# Mutations in a minibinder against a ribonuclease P protein

Target, the ribonuclease P protein component from Synergistales: MPDYGVTLKKRWQFDLIFRTGLRVQGELVRLLFLRHGEDLLVGYAVGKRQGKAHVRNRGRRVLREAFRRLLPWVTPGVSLVFSLKDRALNASAVDVYHDMARLMERKGLLAENWEGPDWSSPAPPTLPRAAWENAHGRP

Starting binder, 65 residues: NGLQKLEDATNDVMDIMLEVMQVMEEIDAHKSRGRGVSELEAELAEAWAELEKALDNFDKVEAAL

The two are predicted to dock like this:
């Protein structure tokens, strides 16, 4: 699967967003975010108290799928960590997407040409296949 | 392999960070209602220690690449 955004990969990135990021929450989703004027960095978290590994992996997958549909519209230069509230562990990706979009709209994290959430839209815009393969080095 | 180990270490750090934040939220909620928090503060200390260990492990895995 293609990578969407750059994942947090260094201890200082985790430390920075955890210590200084702004916490907001919706009905289903928590968001920790920080503006820093560099690349887009994204993480997905599901706490150990929320379930065993398969529950947590599913939660991360749902969060990733929801954010994938927002990624083309996200302003650059932010770090984002998304997590699910307990009530959201069984929520659909579409419900998570709408809550995530609402949070990001309210915090000004989406581009000015964002026209609002639309789950029925196609997958996010993609590069031509050849360009995508060159940029990522593998399909 | 090494990339899988790095992904696993990253997920561990993220999940424990969330756990720390959730305990902090519970402490805040208890305080706002005038409730005791000593058991939650013990949970917070344990979760924080787990976070430090996860970050140390992440550093080791990342350095081995």
């Amino acid at each position: 699967m293609p990578d969407y955004g750059v994942t947090l990969k260094k201890r200082w990135q985790f430390d920075l967003i955890f210590r200084t990021g702004l916490r907001v929450q919706g009905e289903l989703v928590r968001l920790l975010f920080l503006r820093h004027g560099e690349d887009l960095l994204v993480g997905y978290a599901v706490g150990k108290r929320q379930g065993k590994a398969h529950v947590r992996n599913r939660g991360r997958r749902v969060l990733r799928e929801a954010f994938r549909r927002l990624l083309p519209w996200v302003t650059p230069g932010v770090s984002l960590v998304f997590s699910l509230k307990d009530r959201a562990l069984n929520a659909s990706a579409v419900d998570v997407y709408h809550d995530m979009a609402r949070l990001m709209e309210r915090k000004g994290l989406l581009a000015e040409n964002w026209e609002g959430p639309d789950w029925s839209s196609p997958a996010p815009p993609t590069l031509p296949r050849a360009a995508w393969e060159n940029a990522h080095g593998r399909p | 392999n090494g990339l899988q180990k790095l992904e696993d270490a990253t997920n561990d750090v993220m999940d424990i960070m969330l756990e720390v934040m959730q305990v902090m939220e519970e402490i805040d909620a208890h305080k706002s209602r005038g409730r005791g928090v000593s058991e939650l503060e013990a949970e917070l200390a344990e979760a924080w220690a787990e976070l430090e260990k996860a970050l140390d492990n992440f550093d080791k895995v990342e350095a081995a690449l």

The site combines a nonpolar surface, including target F14, F18, A45 and V81, with basic residues such as K10, R11, R49, R56 and R60. Binder helix 1 lays methionines and a leucine against the nonpolar surface and brings acidic residues to the target loop at V46 and the arginines nearby. Helix 2 also reaches target F14 and F18, and forms salt bridges with target K10 and R11.

All structures and outcomes here are computed, so experiments might show something different.

## Round 1: position 14

Mutating M to R at position 14, in helix 1, gives an estimated affinity below that of the parent (the best design so far, here the starting binder). M14 lies against target L8, F14, G43, A45 and V81, whereas the arginine cannot be placed reliably. A charge is probably hard to accommodate in this nonpolar patch. The parent is kept.

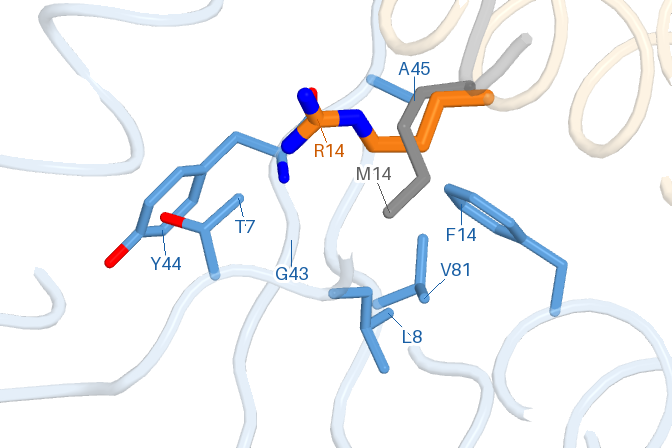
M to R at position 14 near target L8, F14, A45 and V81, with the old side chain gray, the new one orange and target residues blue. These views use one predicted model apiece and draw its polar contacts as dashes; the discussion ignores those that don't recur across predictions.

## Round 2: position 22

Applied to the parent, Q to Y at position 22 in helix 1 is predicted to be binding-neutral. The glutamine only grazes target R30 and Q50. The tyrosine rests against R30, and binder D12 gains a salt bridge to target K48, but these contacts bring no evident benefit. Q22 stays.

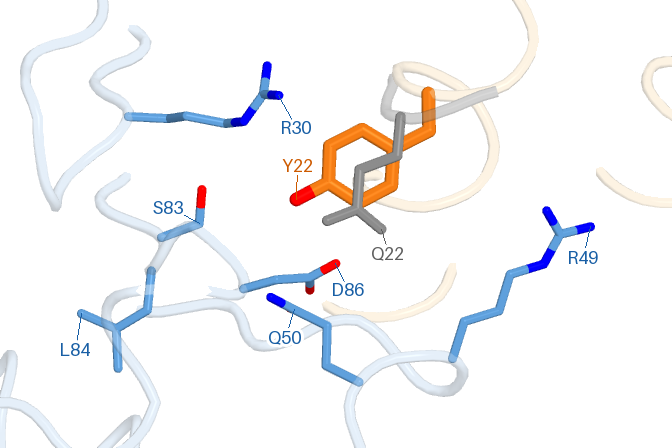
Q to Y at position 22, with target R30, Q50 and D86.

## Round 3: position 19

The prediction flags E to D at position 19, in helix 1, as a possible affinity gain. E19 touches only target R49, while D19 fits against G47, K48 and R49 and hydrogen-bonds to the backbone of the latter two. The shorter side chain likely holds its carboxylate at a better distance from those backbone amides.

Binder D12 and I16 also pick up target K48, and binder V23 meets R49, although some contacts with target A45 and F18 lapse. This variant becomes the parent.

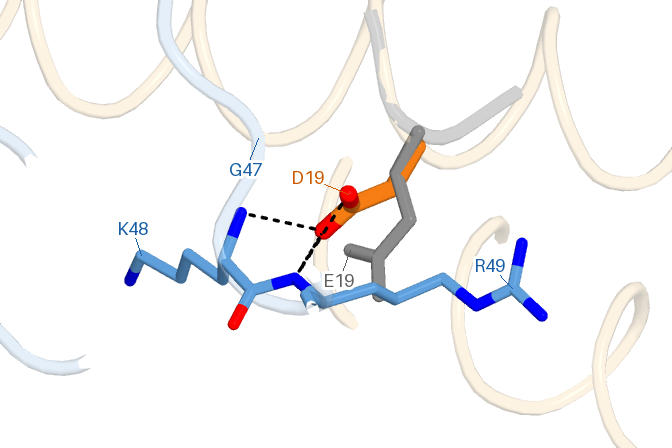
E to D at position 19, with target G47, K48 and R49.

## Round 4: positions 18 and 48

The variant with L to A at position 18 and W to M at position 48 is modelled to bind more tightly than the parent. In helix 1, L18 contacts target A45, V46 and S83, and alanine keeps only A45. In helix 2, methionine reaches target F18, where the parent's tryptophan has no lasting contact.

Binder M14, Q22 and M24 gain contacts, while E7, M17 and M21 lose some. Smaller side chains may let the helices settle differently, but neither mutation is tested alone. Both are carried forward.

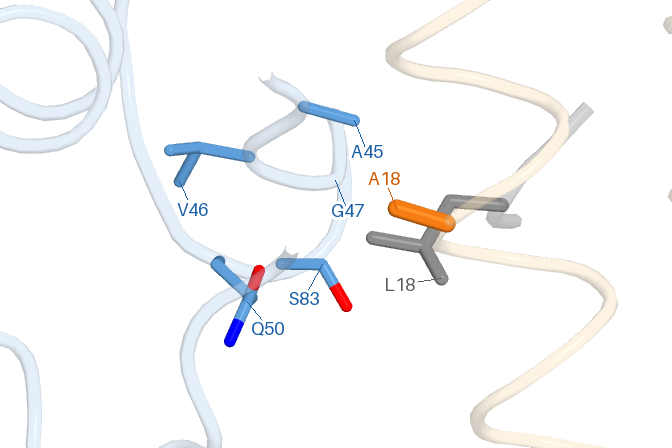
L to A at position 18, with target A45, V46 and S83.

## Round 5: positions 56 and 62

With D to W at position 56 and E to Q at position 62, both in helix 2, estimated affinity is close to the parent's. Salt bridges from binder D56 and E52 to target R11 disappear, as does that from binder E62 to target K10, and the new side chains scarcely reach the target. These ion pairs appear dispensable, perhaps because water competes for them. The parent stands.

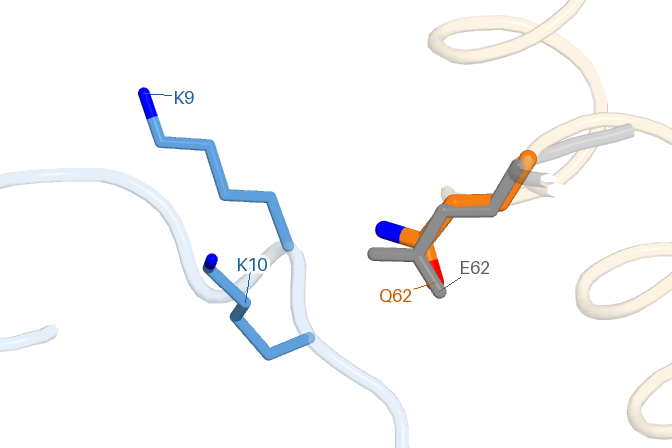
E to Q at position 62, with target K9 and K10.

## Round 6: positions 56 and 62

Introducing D to P at position 56 and E to P at position 62 is predicted to disfavor binding. Both positions again lose their salt bridges, but round 5 tolerates that. The likelier cause is proline itself, which lacks a backbone amide hydrogen and may distort helix 2. Consistent with a wider shift, binder T10, I16 and M48 lose target F14, K48 and F18, respectively. Neither proline is kept.

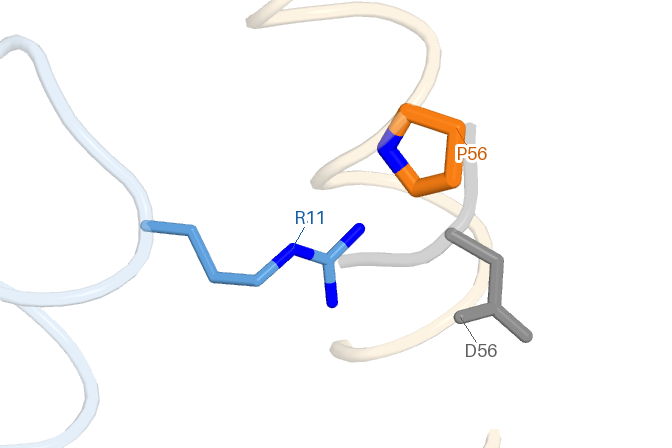
D to P at position 56, with target R11.

## Round 7: positions 24 and 25

M to E at position 24 with E to K at position 25, in helix 1, registers in the prediction as possibly having no effect on affinity. E24 turns a packing contact with target R23 into a salt bridge, while binder D28 loses its own bridge to that arginine. K25 still touches target Q25 but gives up the hydrogen bond to it and the salt bridge to target R30. Gains and losses may cancel, and the parent is unchanged.

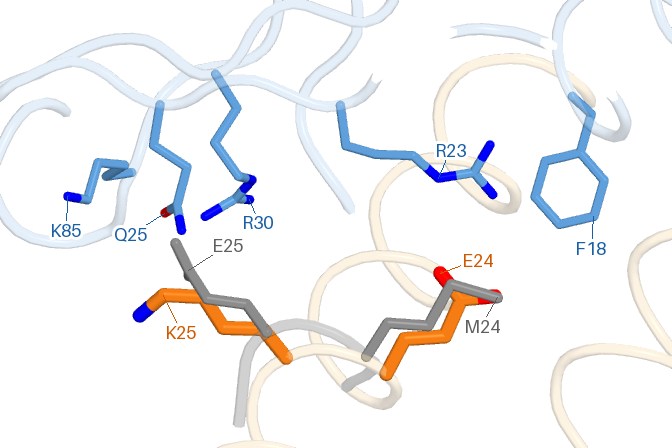
M to E at position 24 and E to K at position 25, with target R23, Q25 and R30.

## Round 8: position 43

The variant with E to D at position 43, in helix 2, is expected to bind about as tightly as the parent. The shorter acid only brushes target R49 and no longer forms a salt bridge with it, suggesting that this pair contributes little. E43 remains.

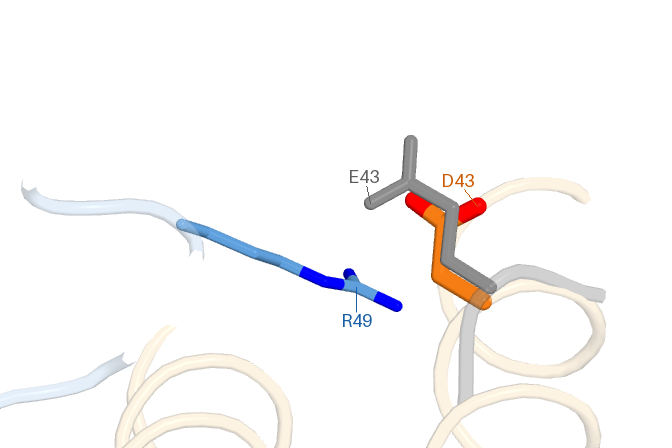
E to D at position 43, with target R49.

## Round 9: position 22

Q to D at position 22 leaves estimated affinity near the parent's. In this parent, Q22 lies against target R30 and hydrogen-bonds to target D86. Aspartate exchanges that hydrogen bond for a salt bridge with R30, apparently an even trade amid small shifts in neighboring contacts. It is not adopted.

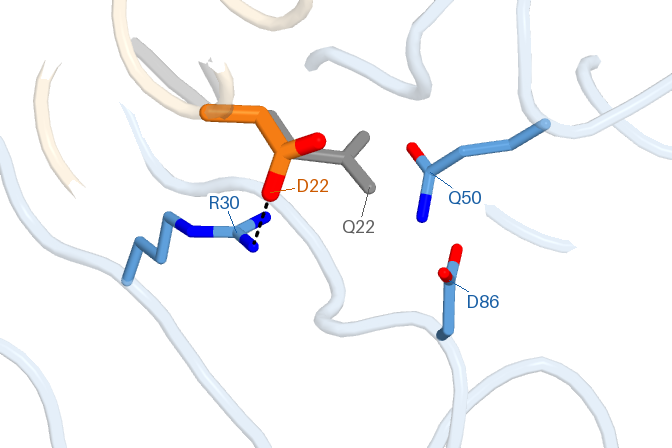
Q to D at position 22, with target R30, Q50 and D86.

## Round 10: position 58

Applied to the parent, F to E at position 58 is predicted to disfavor binding strongly. From helix 2, the phenylalanine ring spans target K9, K10, R11 and F14, whereas glutamate makes only glancing contact with K9 and F14. Helix 1 is affected too: binder T10 loses target F14, binder M14 loses target L8, and binder D15 loses its hydrogen bond to the target V46 backbone. Despite the basic neighbors, this spot seems to need nonpolar bulk. F58 is retained.

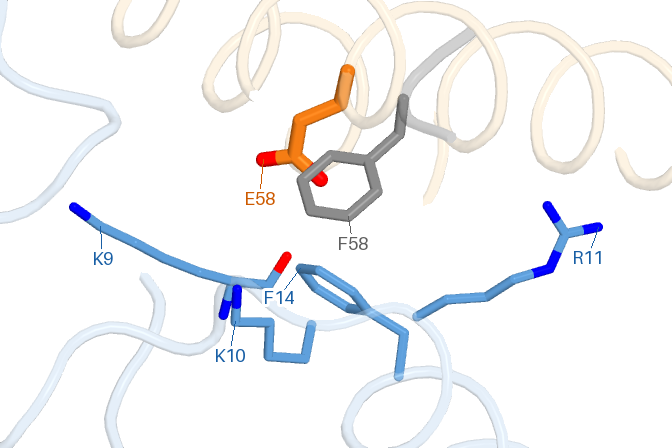
F to E at position 58, with target K9, K10, R11 and F14.

## Round 11: position 11

For N to Q at position 11, in helix 1, the prediction signals a possible affinity gain. Both amides lie against target R60, but glutamine also hydrogen-bonds to the backbone of target Y44. Its extra methylene probably supplies the reach to this strand. Binder M14 loses contact with target A45. Q11 joins the parent.

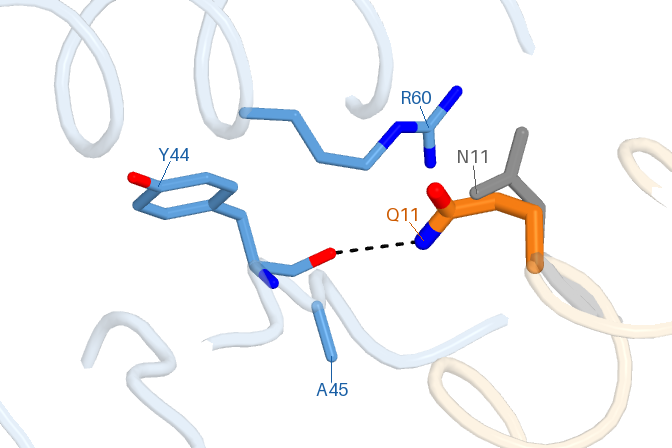
N to Q at position 11, with target Y44, A45 and R60.

## Round 12: positions 16 and 59

A binder with I to D at position 16 and D to E at position 59 is computed to bind about as tightly as the parent. In helix 1, D16 keeps the contact with target K48 and adds a salt bridge. In helix 2, E59 preserves the bridge to target R11 and lies more closely along it. The added charge may matter little because binder D12 already pairs with K48. Neither mutation is kept.

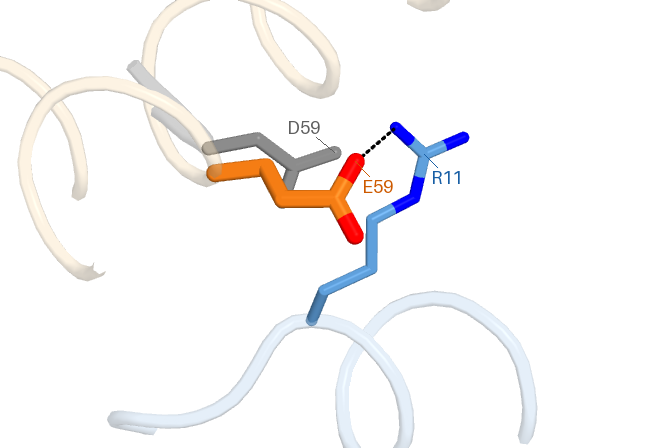
D to E at position 59, with target R11.

## Round 13: positions 10 and 13

With T to N at position 10 and V to I at position 13, affinity is estimated to fall below the parent's. Both helix 1 positions still touch target F14, and N10 adds a hydrogen bond to the target L8 backbone. However, binder F58 loses its contact with F14. The larger side chains may crowd that ring, though their separate roles are unresolved. The parent stands.

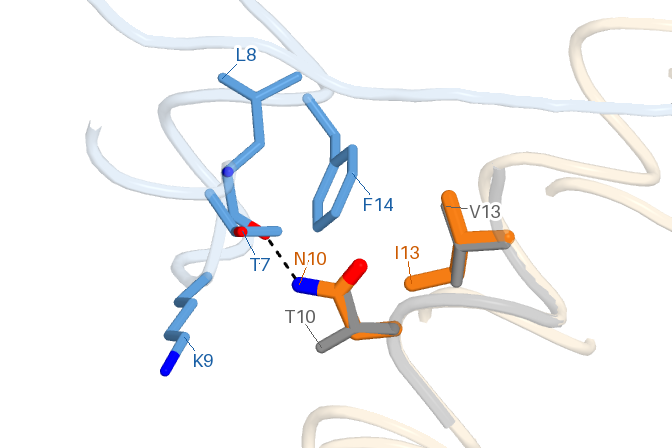
T to N at position 10 and V to I at position 13, with target L8 and F14.

## Round 14: position 11

Q to H at position 11 is predicted to work against binding. Histidine stays against target R60 but lacks the hydrogen bond to the target Y44 backbone, and binder M14 regains target A45. This resembles the asparagine arrangement and supports the inference that glutamine's advantage comes from its backbone bond. Q11 stays.

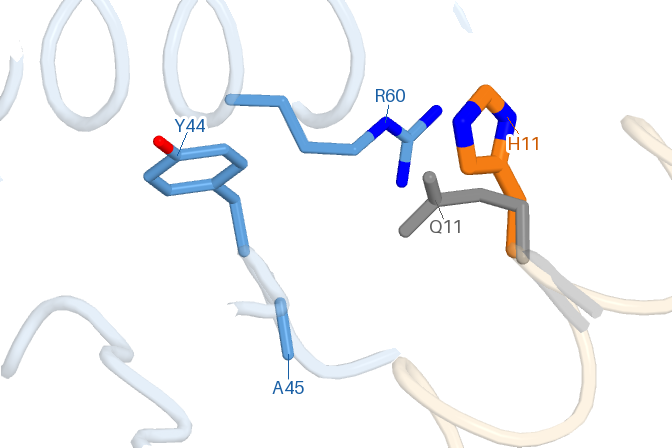
Q to H at position 11, with target Y44, A45 and R60.

## Round 15: position 22

The prediction flags Q to F at position 22 as a possible affinity loss. The ring keeps contact with target R30 but cannot hydrogen-bond to target D86. Aspartate also lacks that bond, however, and both it and tyrosine are tolerated in earlier parents, so the contacts do not fully explain this result. The mutation is dropped.

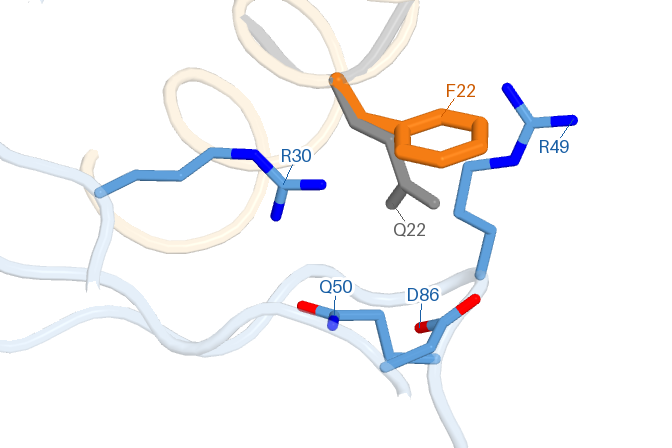
Q to F at position 22, with target R30, Q50 and D86.

## Round 16: position 22

The variant with Q to K at position 22 is modelled to bind about as well as the parent. Lysine lies along target R30 and replaces the hydrogen bond to target D86 with a salt bridge, while binder E50 pairs with target R49. With both charges nearby, position 22 seems able to accept an acid or a base without net benefit. The parent is kept.

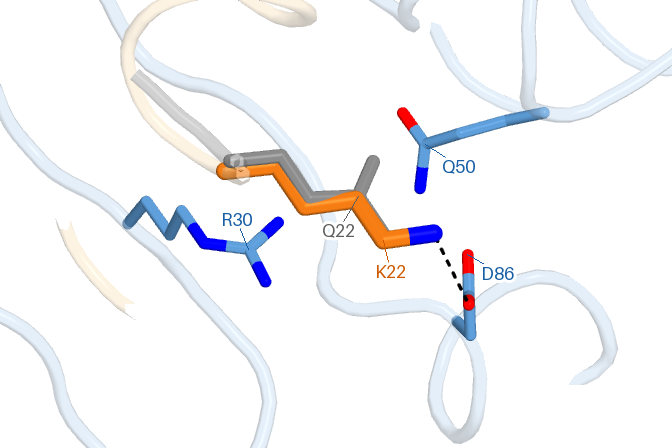
Q to K at position 22, with target R30, Q50 and D86.

## Round 17: positions 22 and 55

Combining Q to G at position 22 with L to K at position 55 gives an estimated affinity similar to the parent's. Glycine loses the bond to target D86 and most contact with target R30. In helix 2, L55 touches target R11 and F14. Lysine gives up F14 and puts a positive charge beside R11, but forms a salt bridge with target D15 that may compensate. Neither mutation is adopted.

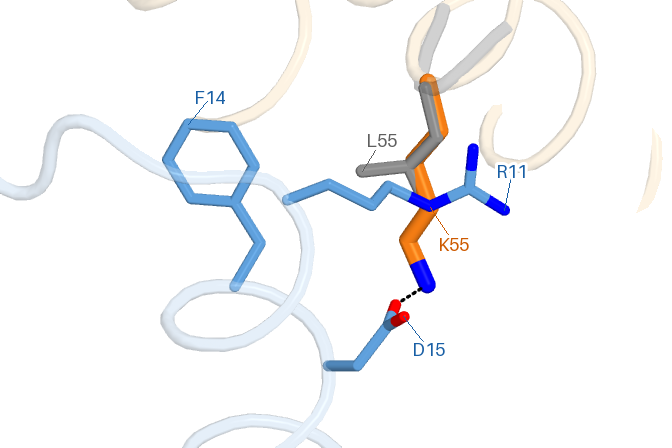
L to K at position 55, with target R11, F14 and D15.

## Round 18: positions 55 and 59

Applied together, L to Q at position 55 and D to W at position 59 are expected to disfavor binding. Q55 hydrogen-bonds to target D15 but leaves target R11 and F14. W59 hardly reaches R11 and cannot replace the salt bridge, and binder E62 loses its bridge to target K10. A looser hold of helix 2 around R11 is a plausible cause, although neither mutation is isolated. The parent is unchanged.

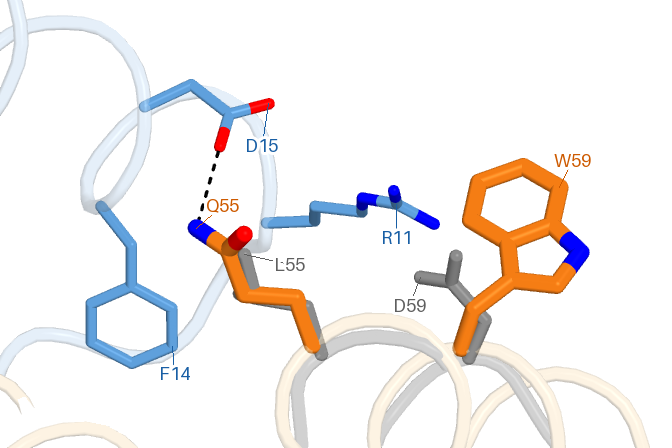
L to Q at position 55 and D to W at position 59, with target R11, F14 and D15.

## Round 19: positions 14 and 25

For M to L at position 14 with E to D at position 25, both in helix 1, the prediction points to a possible affinity gain. Leucine keeps target F14 and V81 and adds G43. D25 leaves target Q25 and forms salt bridges with both R23 and R30, where glutamate bridges only to R30. Binder E50 replaces E43 in pairing with target R49.

A snugger nonpolar fit, better charge pairing or both may be responsible. Both mutations are kept.

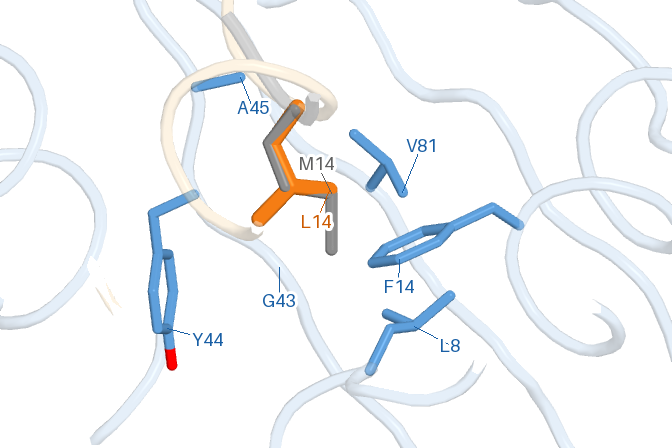
M to L at position 14, with target F14, G43 and V81.

## Final design

The best design overall is the round 19 variant: NGLQKLEDATQDVLDIMADVMQVMDEIDAHKSRGRGVSELEAELAEAMAELEKALDNFDKVEAAL

It differs from the start by Q11, L14, A18, D19, D25 and M48. It is predicted to bind far better than the starting binder, and its interface is modelled with confidence.

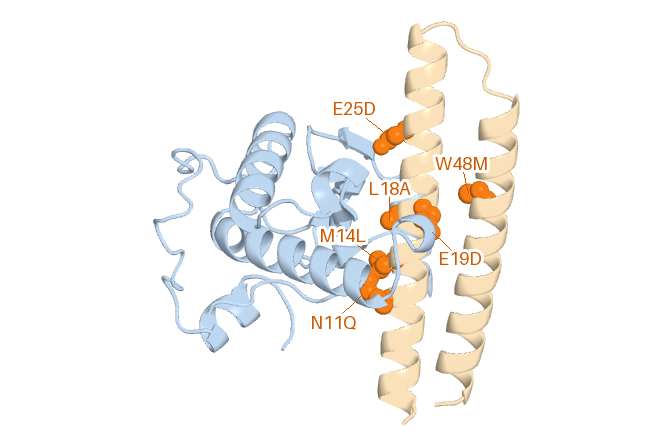
The final complex, with the target pale blue, the binder pale orange and side chains that differ from the start as orange spheres.

## What this target wants from a binder

The predictions favor nonpolar coverage of target F14 and its surroundings, with phenylalanine at binder position 58 and a nonpolar side chain at 14, supported by binder T10 and V13. Binder M17, V20, M48 and L51 cover target F18. Alanine at 18 with methionine at 48 is favored as a pair, as is leucine at 14 with aspartate at 25.

Among polar residues, the predictions favor side chains of a length that suits the target backbone: glutamine at 11 for target Y44, and aspartate at 19 for target K48 and R49. Binder D15 bonds to the target V46 backbone and pairs with R56 and R60, but is never varied. Salt bridges from binder positions 16, 43, 56 and 62 appear to matter little, and position 22 accepts several kinds of side chain.

The predictions argue against arginine at 14, histidine at 11, phenylalanine at 22, paired prolines in helix 2, enlarging positions 10 and 13 together, and giving up the hold of both 55 and 59 on target R11. The largest predicted penalty comes from replacing the ring at position 58 with glutamate.